# Side-chain changes in a minibinder against an IPExxxVDY family protein

The target is an IPExxxVDY family protein from Chlamydiota, or possibly one domain of it. All structures and outcomes here come from computer modelling and, though plausible, have not been checked by experiment.

Target sequence: MDTIYTIVLFGEAERGEFRTAYLCQGLEDLDKYLGNPPYQSKGLYCAVQALLFKRRLIYFRVSEEGFSINDYLIGLKMLEQQTFIPNLDAIYMPGIGNQEVLDAVQPICKFYHSILLTNEADFYDYLYYK

Starting design: MSVSELLRELREIDRELKALARRVKNRRPSDSLRELDEELYALMDRFNKAVDEIVRGGFEENRRLREARLDVINAIFEVFDELARQ

The 86-residue binder meets the target with two helices. Helix 2 lies along the target's helical stretch from Gln99 to Lys110 and its strand around Ile115 and Leu116. Helix 3 faces the target's Asp122, Asp125, Tyr126 and Tyr129.

Each round alters the working design, meaning the best binder so far, and is judged against it. Residues belong to the binder unless assigned to the target.

## Round 1

Problem: In helix 2, Met44 rests on target Ser114, while Asp52 touches target Leu102 and lies near target Asp103. What do Met44Leu and Asp52Lys do together?

Solution: Predicted binding is much stronger, and this becomes the working design. Leu44 only grazes target His113 and Ile115. Lys52 lies against target Leu102 and Gln106 and forms a salt bridge with target Asp103, while Val55 gains contact with target Gly97. Turning repulsion into attraction probably helps, although neither change is tested alone.

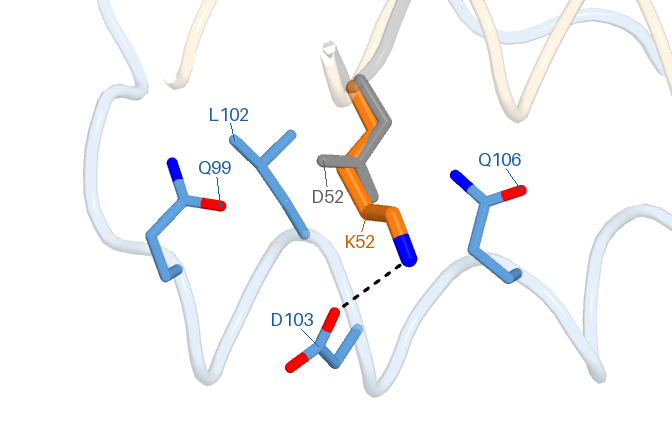
Asp52Lys near target Leu102, Asp103 and Gln106, with the old side chain gray, the new one orange and target residues blue. The close-ups each come from a single predicted structure, whose polar contacts are dashed; the description keeps to bonds found in a majority of the models.

## Round 2

Problem: Tyr41 leans on target His113, and Arg56 hydrogen-bonds to target Gln99. How does helix 2 respond to Tyr41Phe with Arg56Pro?

Solution: The pair makes predicted binding much weaker, and the model cannot place the binder reliably. Phenylalanine lacks tyrosine's hydroxyl, and proline tends to disrupt helices, but this round cannot separate their effects.

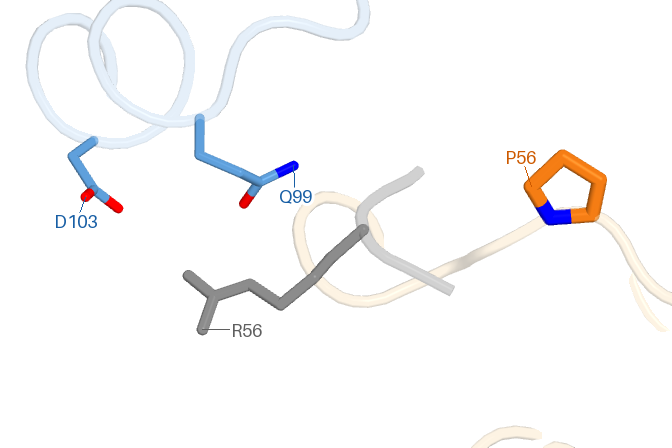
Arg56Pro, overlaid on the working design's pose, beside target Gln99 and Asp103.

## Round 3

Problem: Lys52 pairs with target Asp103 and touches target Leu102 and Gln106. What follows from Lys52Glu?

Solution: Predicted binding is weaker. Glu52 touches target Leu102 and Leu116 and hydrogen-bonds to target Gln106, but it puts a negative charge beside target Asp103. Trading a salt bridge for repulsion likely costs more than the hydrogen bond returns.

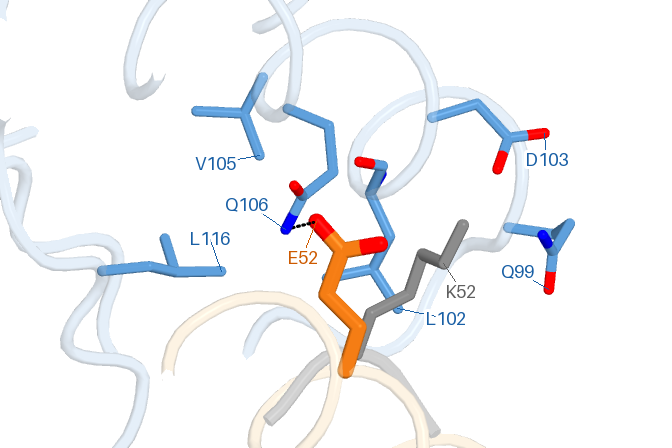
Lys52Glu among target Leu102, Asp103, Gln106 and Leu116.

## Round 4

Problem: Lys52Arg offers target Asp103 a different positive partner. How does it compare with lysine?

Solution: Arginine gives much weaker predicted binding, with no dependable placement on the target. Charge alone is evidently insufficient here, perhaps because the broad guanidinium group fits poorly where the slimmer lysine lies.

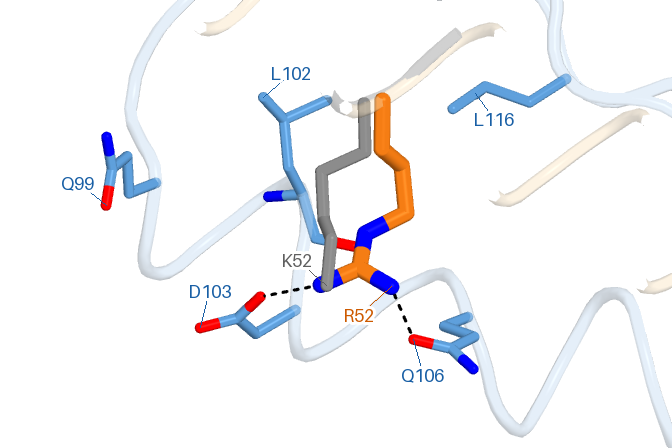
Lys52Arg with target Leu102, Asp103 and Gln106.

## Round 5

Problem: Arg69, in helix 3, lies against target Asp122 and forms a salt bridge with it. What is the effect of Arg69Thr?

Solution: Binding is predicted to be much weaker. The binder sits differently, with Thr69 just brushing target Gln49. Short, neutral threonine cannot reproduce the salt bridge, which probably helps hold helix 3 in position.

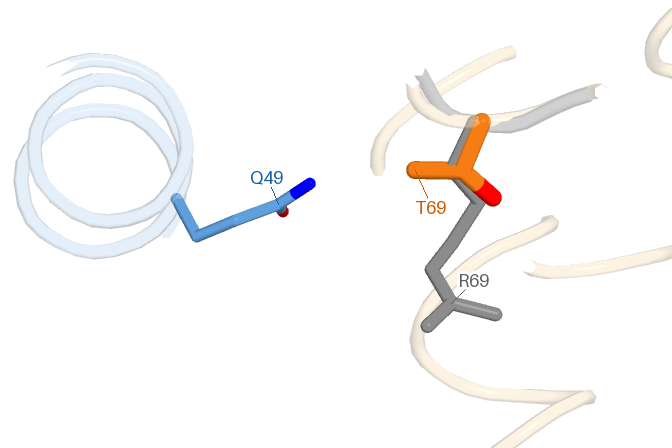
Arg69Thr near target Gln49, with the earlier binder overlaid on the variant's pose.

## Round 6

Problem: In helix 2, Phe47 contacts target Ile115, and Val55 nestles among target Gly97, Leu102 and Thr118. What happens with Phe47His and Val55Ile?

Solution: Together they leave predicted binding much weaker. Both new residues keep the same neighbours, yet Val51 parts from target Leu116, Arg69 loses its close fit against target Asp122, and Asp81 loses its hydrogen bond to target Tyr129. Added polarity at 47, added bulk at 55, or both may unsettle the helices.

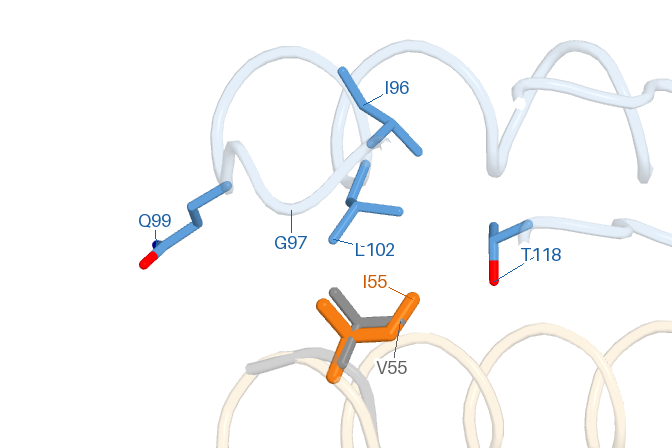
Val55Ile beside target Gly97, Leu102 and Thr118.

## Round 7

Problem: Lys49, in helix 2, makes only glancing contact with target Gln106. What does Lys49Ala do?

Solution: The result is weaker predicted binding. Ala49 still skims target Gln106, and Asp45 gains contact with target Lys110. These contacts do not explain the decline.

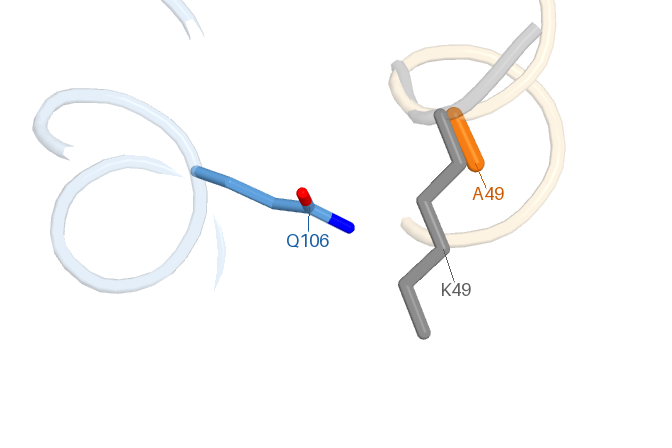
Lys49Ala next to target Gln106.

## Round 8

Problem: Arg56 touches target Gln99 and hydrogen-bonds to it. How does Arg56Pro fare on its own?

Solution: Predicted binding becomes much weaker. The binder shifts, and Pro56 has no consistent partner. Proline removes the long polar side chain and cannot donate a backbone hydrogen bond, so it may distort the end of helix 2. This change could account for round 2, leaving the effect of Tyr41Phe unknown.

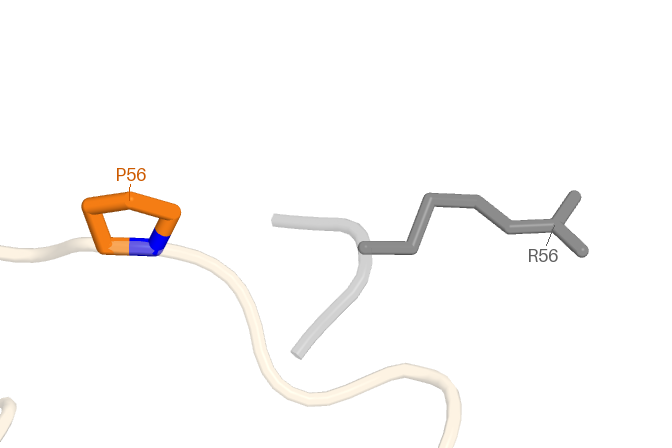
Arg56Pro, with the earlier binder overlaid on the variant's pose and no target residue drawn.

## Round 9

Problem: Glu78, in helix 3, lightly touches target Tyr129. What comes of introducing an aromatic ring through Glu78Phe?

Solution: The model predicts weaker binding. Phe78 also only grazes target Tyr129, so the contacts offer no clear cause. Possibly a well-solvated charge is exchanged for a hydrophobic ring with nowhere to bury itself.

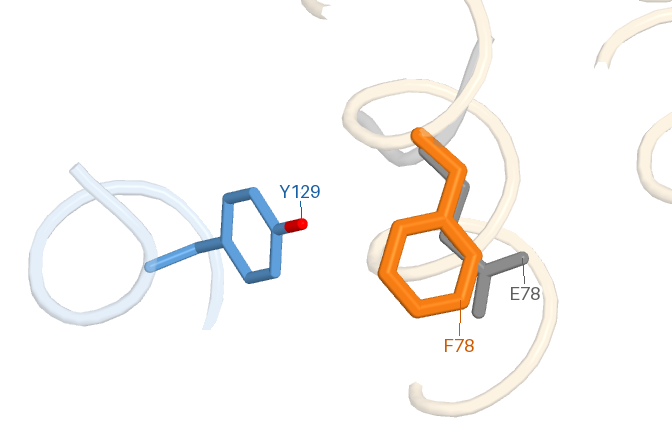
Glu78Phe alongside target Tyr129.

## Round 10

Problem: Lys49 brushes target Gln106, and Arg69 pairs with target Asp122. What results from combining Lys49Arg and Arg69Phe?

Solution: This variant has much weaker predicted binding and no trustworthy docked arrangement. Loss of the salt bridge at 69 would agree with round 5, though Lys49Arg may also contribute.

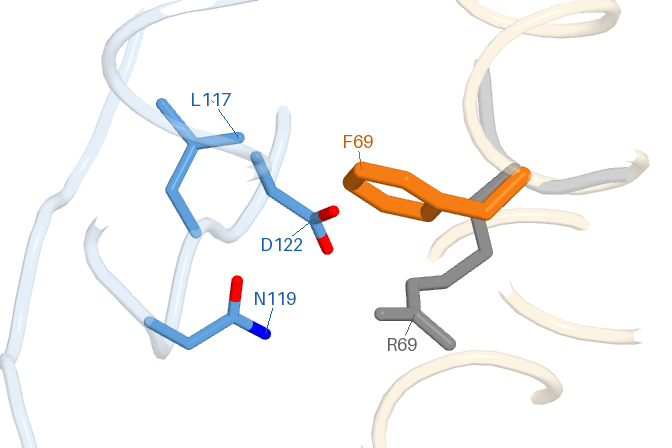
Arg69Phe, overlaid on the working design's pose, near target Leu117, Asn119 and Asp122.

## Round 11

Problem: Ile73, in helix 3, just reaches target Asp122 and Tyr126. How does the design respond to Ile73Met?

Solution: Predicted binding is much weaker. Met73 settles against target Tyr126, but close contacts disappear between Phe47 and target Ile115, Arg69 and target Asp122, and Phe77 and target Tyr5. The longer, unbranched chain may fit only at its neighbours' expense.

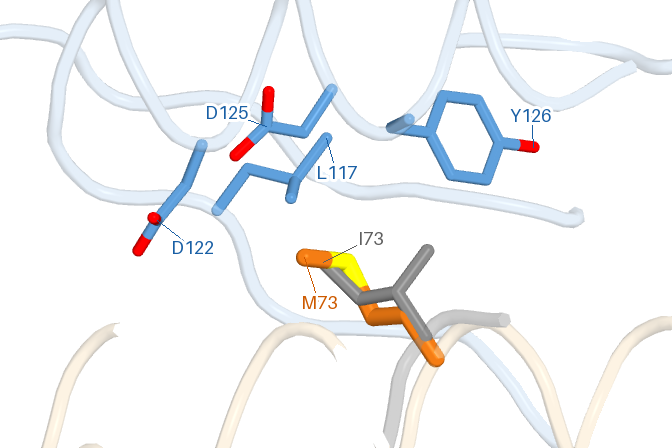
Ile73Met among target Leu117, Asp122, Asp125 and Tyr126.

## Round 12

Problem: Val51, in helix 2, sits against Leu116 on the target's strand. What does Val51Tyr bring?

Solution: Much weaker binding is predicted. The binder adopts another pose, where Tyr51 meets target Gln49, Phe53 and Tyr124. The ring is probably too large for the space valine occupies.

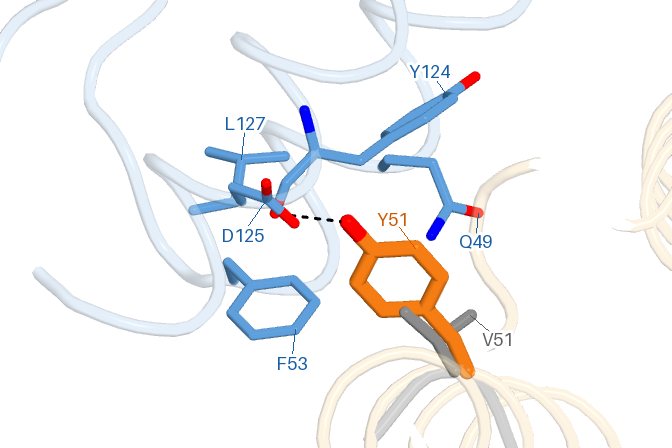
Val51Tyr near target Gln49, Phe53 and Tyr124, with the earlier binder overlaid on the variant's pose.

## Round 13

Problem: Asp81, in helix 3, hydrogen-bonds to target Tyr129 and forms a salt bridge with target Lys130. What follows from Asp81Met?

Solution: Methionine makes predicted binding much weaker. The binder moves, leaving Met81 without a lasting target contact. A nonpolar side chain replaces neither interaction, which likely loosens this end of the helix.

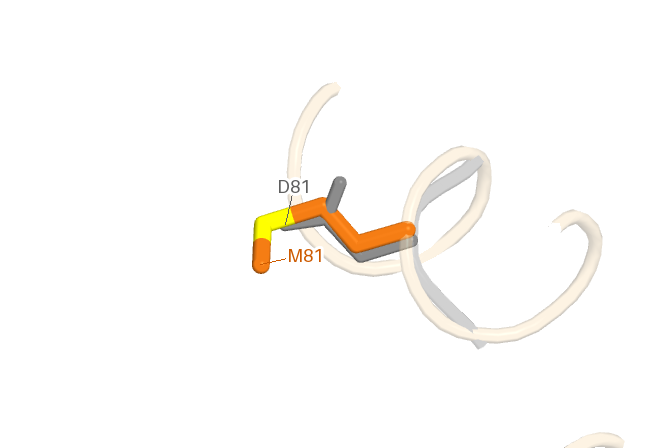
Asp81Met, with the earlier binder overlaid on the variant's pose and no target residue drawn.

## Round 14

Problem: Val55 touches target Gly97, Leu102 and Thr118. How does Val55Met compare?

Solution: Predicted binding comes out weaker. Met55 keeps target Leu102 and Thr118 but loses target Gly97, while Glu61 gains a hydrogen bond to target Asn119. Compact valine seems to suit this spot better, which is also consistent with round 6.

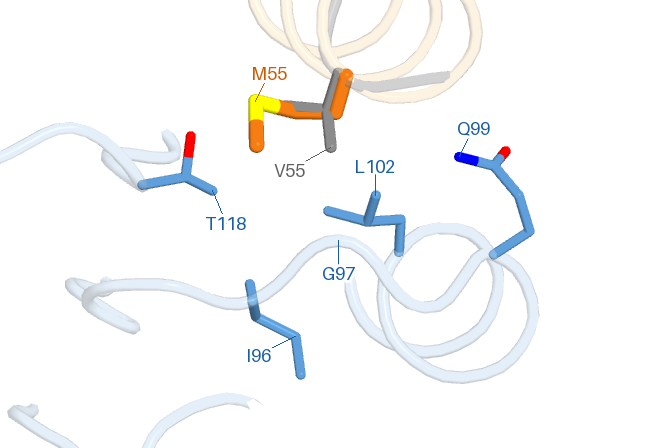
Val55Met with target Gly97, Leu102 and Thr118.

## Round 15

Problem: Phe77, in helix 3, contacts target Tyr5, Tyr126, Tyr129 and Lys130. What is the effect of Phe77Leu?

Solution: Predicted binding is stronger, and the change joins the working design. Leu77 retains only target Tyr126 and Tyr129, and Asp81 loses its salt bridge to target Lys130. However, Leu44 now rests on target Ser114 and Ile115, and Ile73 on target Asp122. The smaller hydrophobic side chain may let both helices seat more closely.

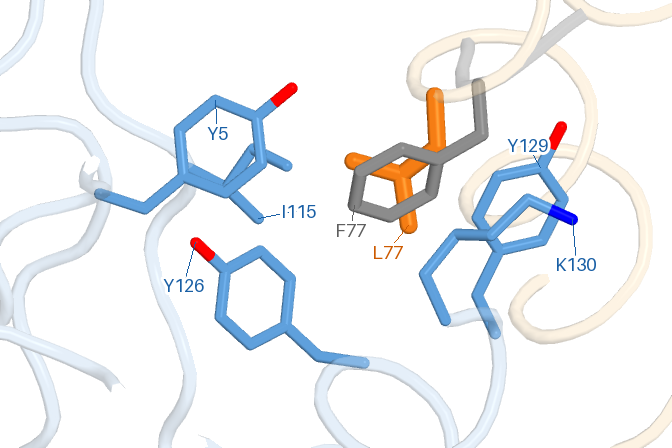
Phe77Leu among target Tyr5, Tyr126, Tyr129 and Lys130.

## Round 16

Problem: Ile73 now lies against target Asp122 and Tyr126. What happens when Ile73Val shortens it by one carbon?

Solution: With valine, predicted binding is much weaker. Val73 touches target Ile115 and Tyr126 but no longer target Asp122. Since longer methionine also fares poorly, the site appears to favor isoleucine's particular size and shape.

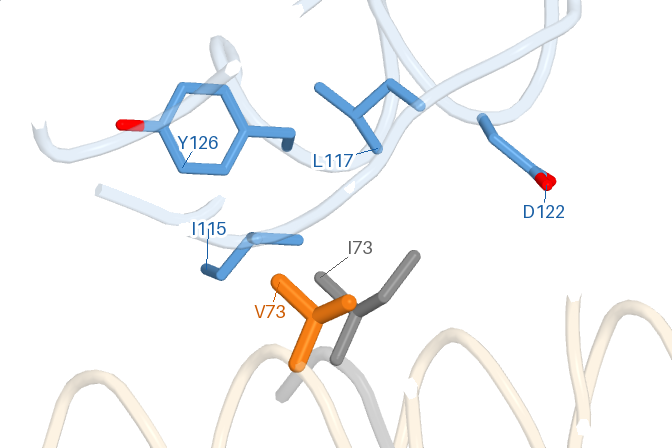
Ile73Val beside target Ile115, Asp122 and Tyr126.

## Round 17

Problem: Leu70, in helix 3, rests on target Asp125. What does Leu70Arg do?

Solution: The model predicts stronger binding, so the working design takes this change. Arg70 keeps the contact with target Asp125. A positive side chain plausibly suits this acidic neighbourhood better than leucine, although no salt bridge appears and the contacts alone do not explain the gain.

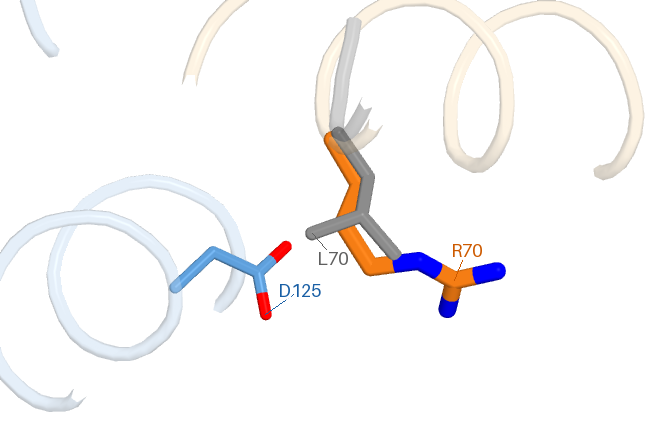
Leu70Arg next to target Asp125.

## The final design

The best design overall comes from round 17 and carries Met44Leu, Asp52Lys, Leu70Arg and Phe77Leu. Its predicted binding is much stronger than the starting design's, and its interface is modelled with confidence.

Final sequence: MSVSELLRELREIDRELKALARRVKNRRPSDSLRELDEELYALLDRFNKAVKEIVRGGFEENRRLREARRDVINAILEVFDELARQ

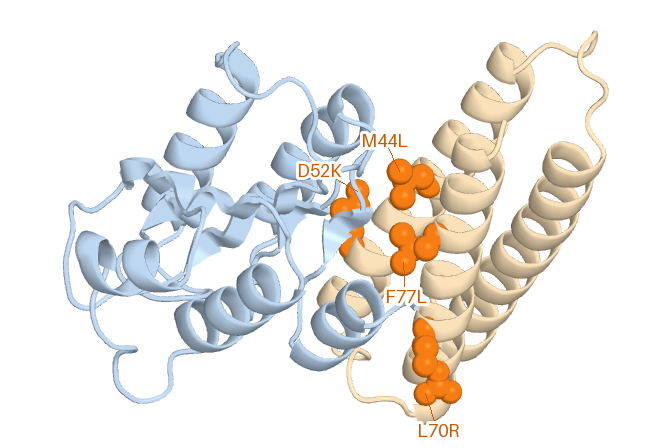
The whole final complex, with the target pale blue, the binder pale orange and side chains that differ from the start as orange spheres.

## What this target wants from a binder

The predictions favor a closely fitted hydrophobic centre. Leu44, Phe47 and Val51 cover the target's strand at Ile115 and Leu116, Val55 fits beside target Gly97 and Leu102, and Ile73 and Leu77 meet target Tyr126. Among the residues tried, valine does best at 51 and 55, isoleucine at 73 and leucine at 77. Asn48 hydrogen-bonds to the target's backbone at Ser114 and Leu116, though no round tests its importance.

Around that centre, the model prefers positive side chains facing the target's acids: Lys52 and Arg56 at target Asp103, Arg69 at target Asp122, and Arg70 at target Asp125. It also favors keeping Lys49, along with Glu78 and Asp81, which both hydrogen-bond to target Tyr129 in the final design.

The predictions argue against an acid or arginine at 52, proline at 56, bulkier residues at 51 and 55, loss of the charge at 69, and hydrophobic replacements at 78 and 81. They reward a side chain's fit with the whole interface more than the contacts it makes by itself.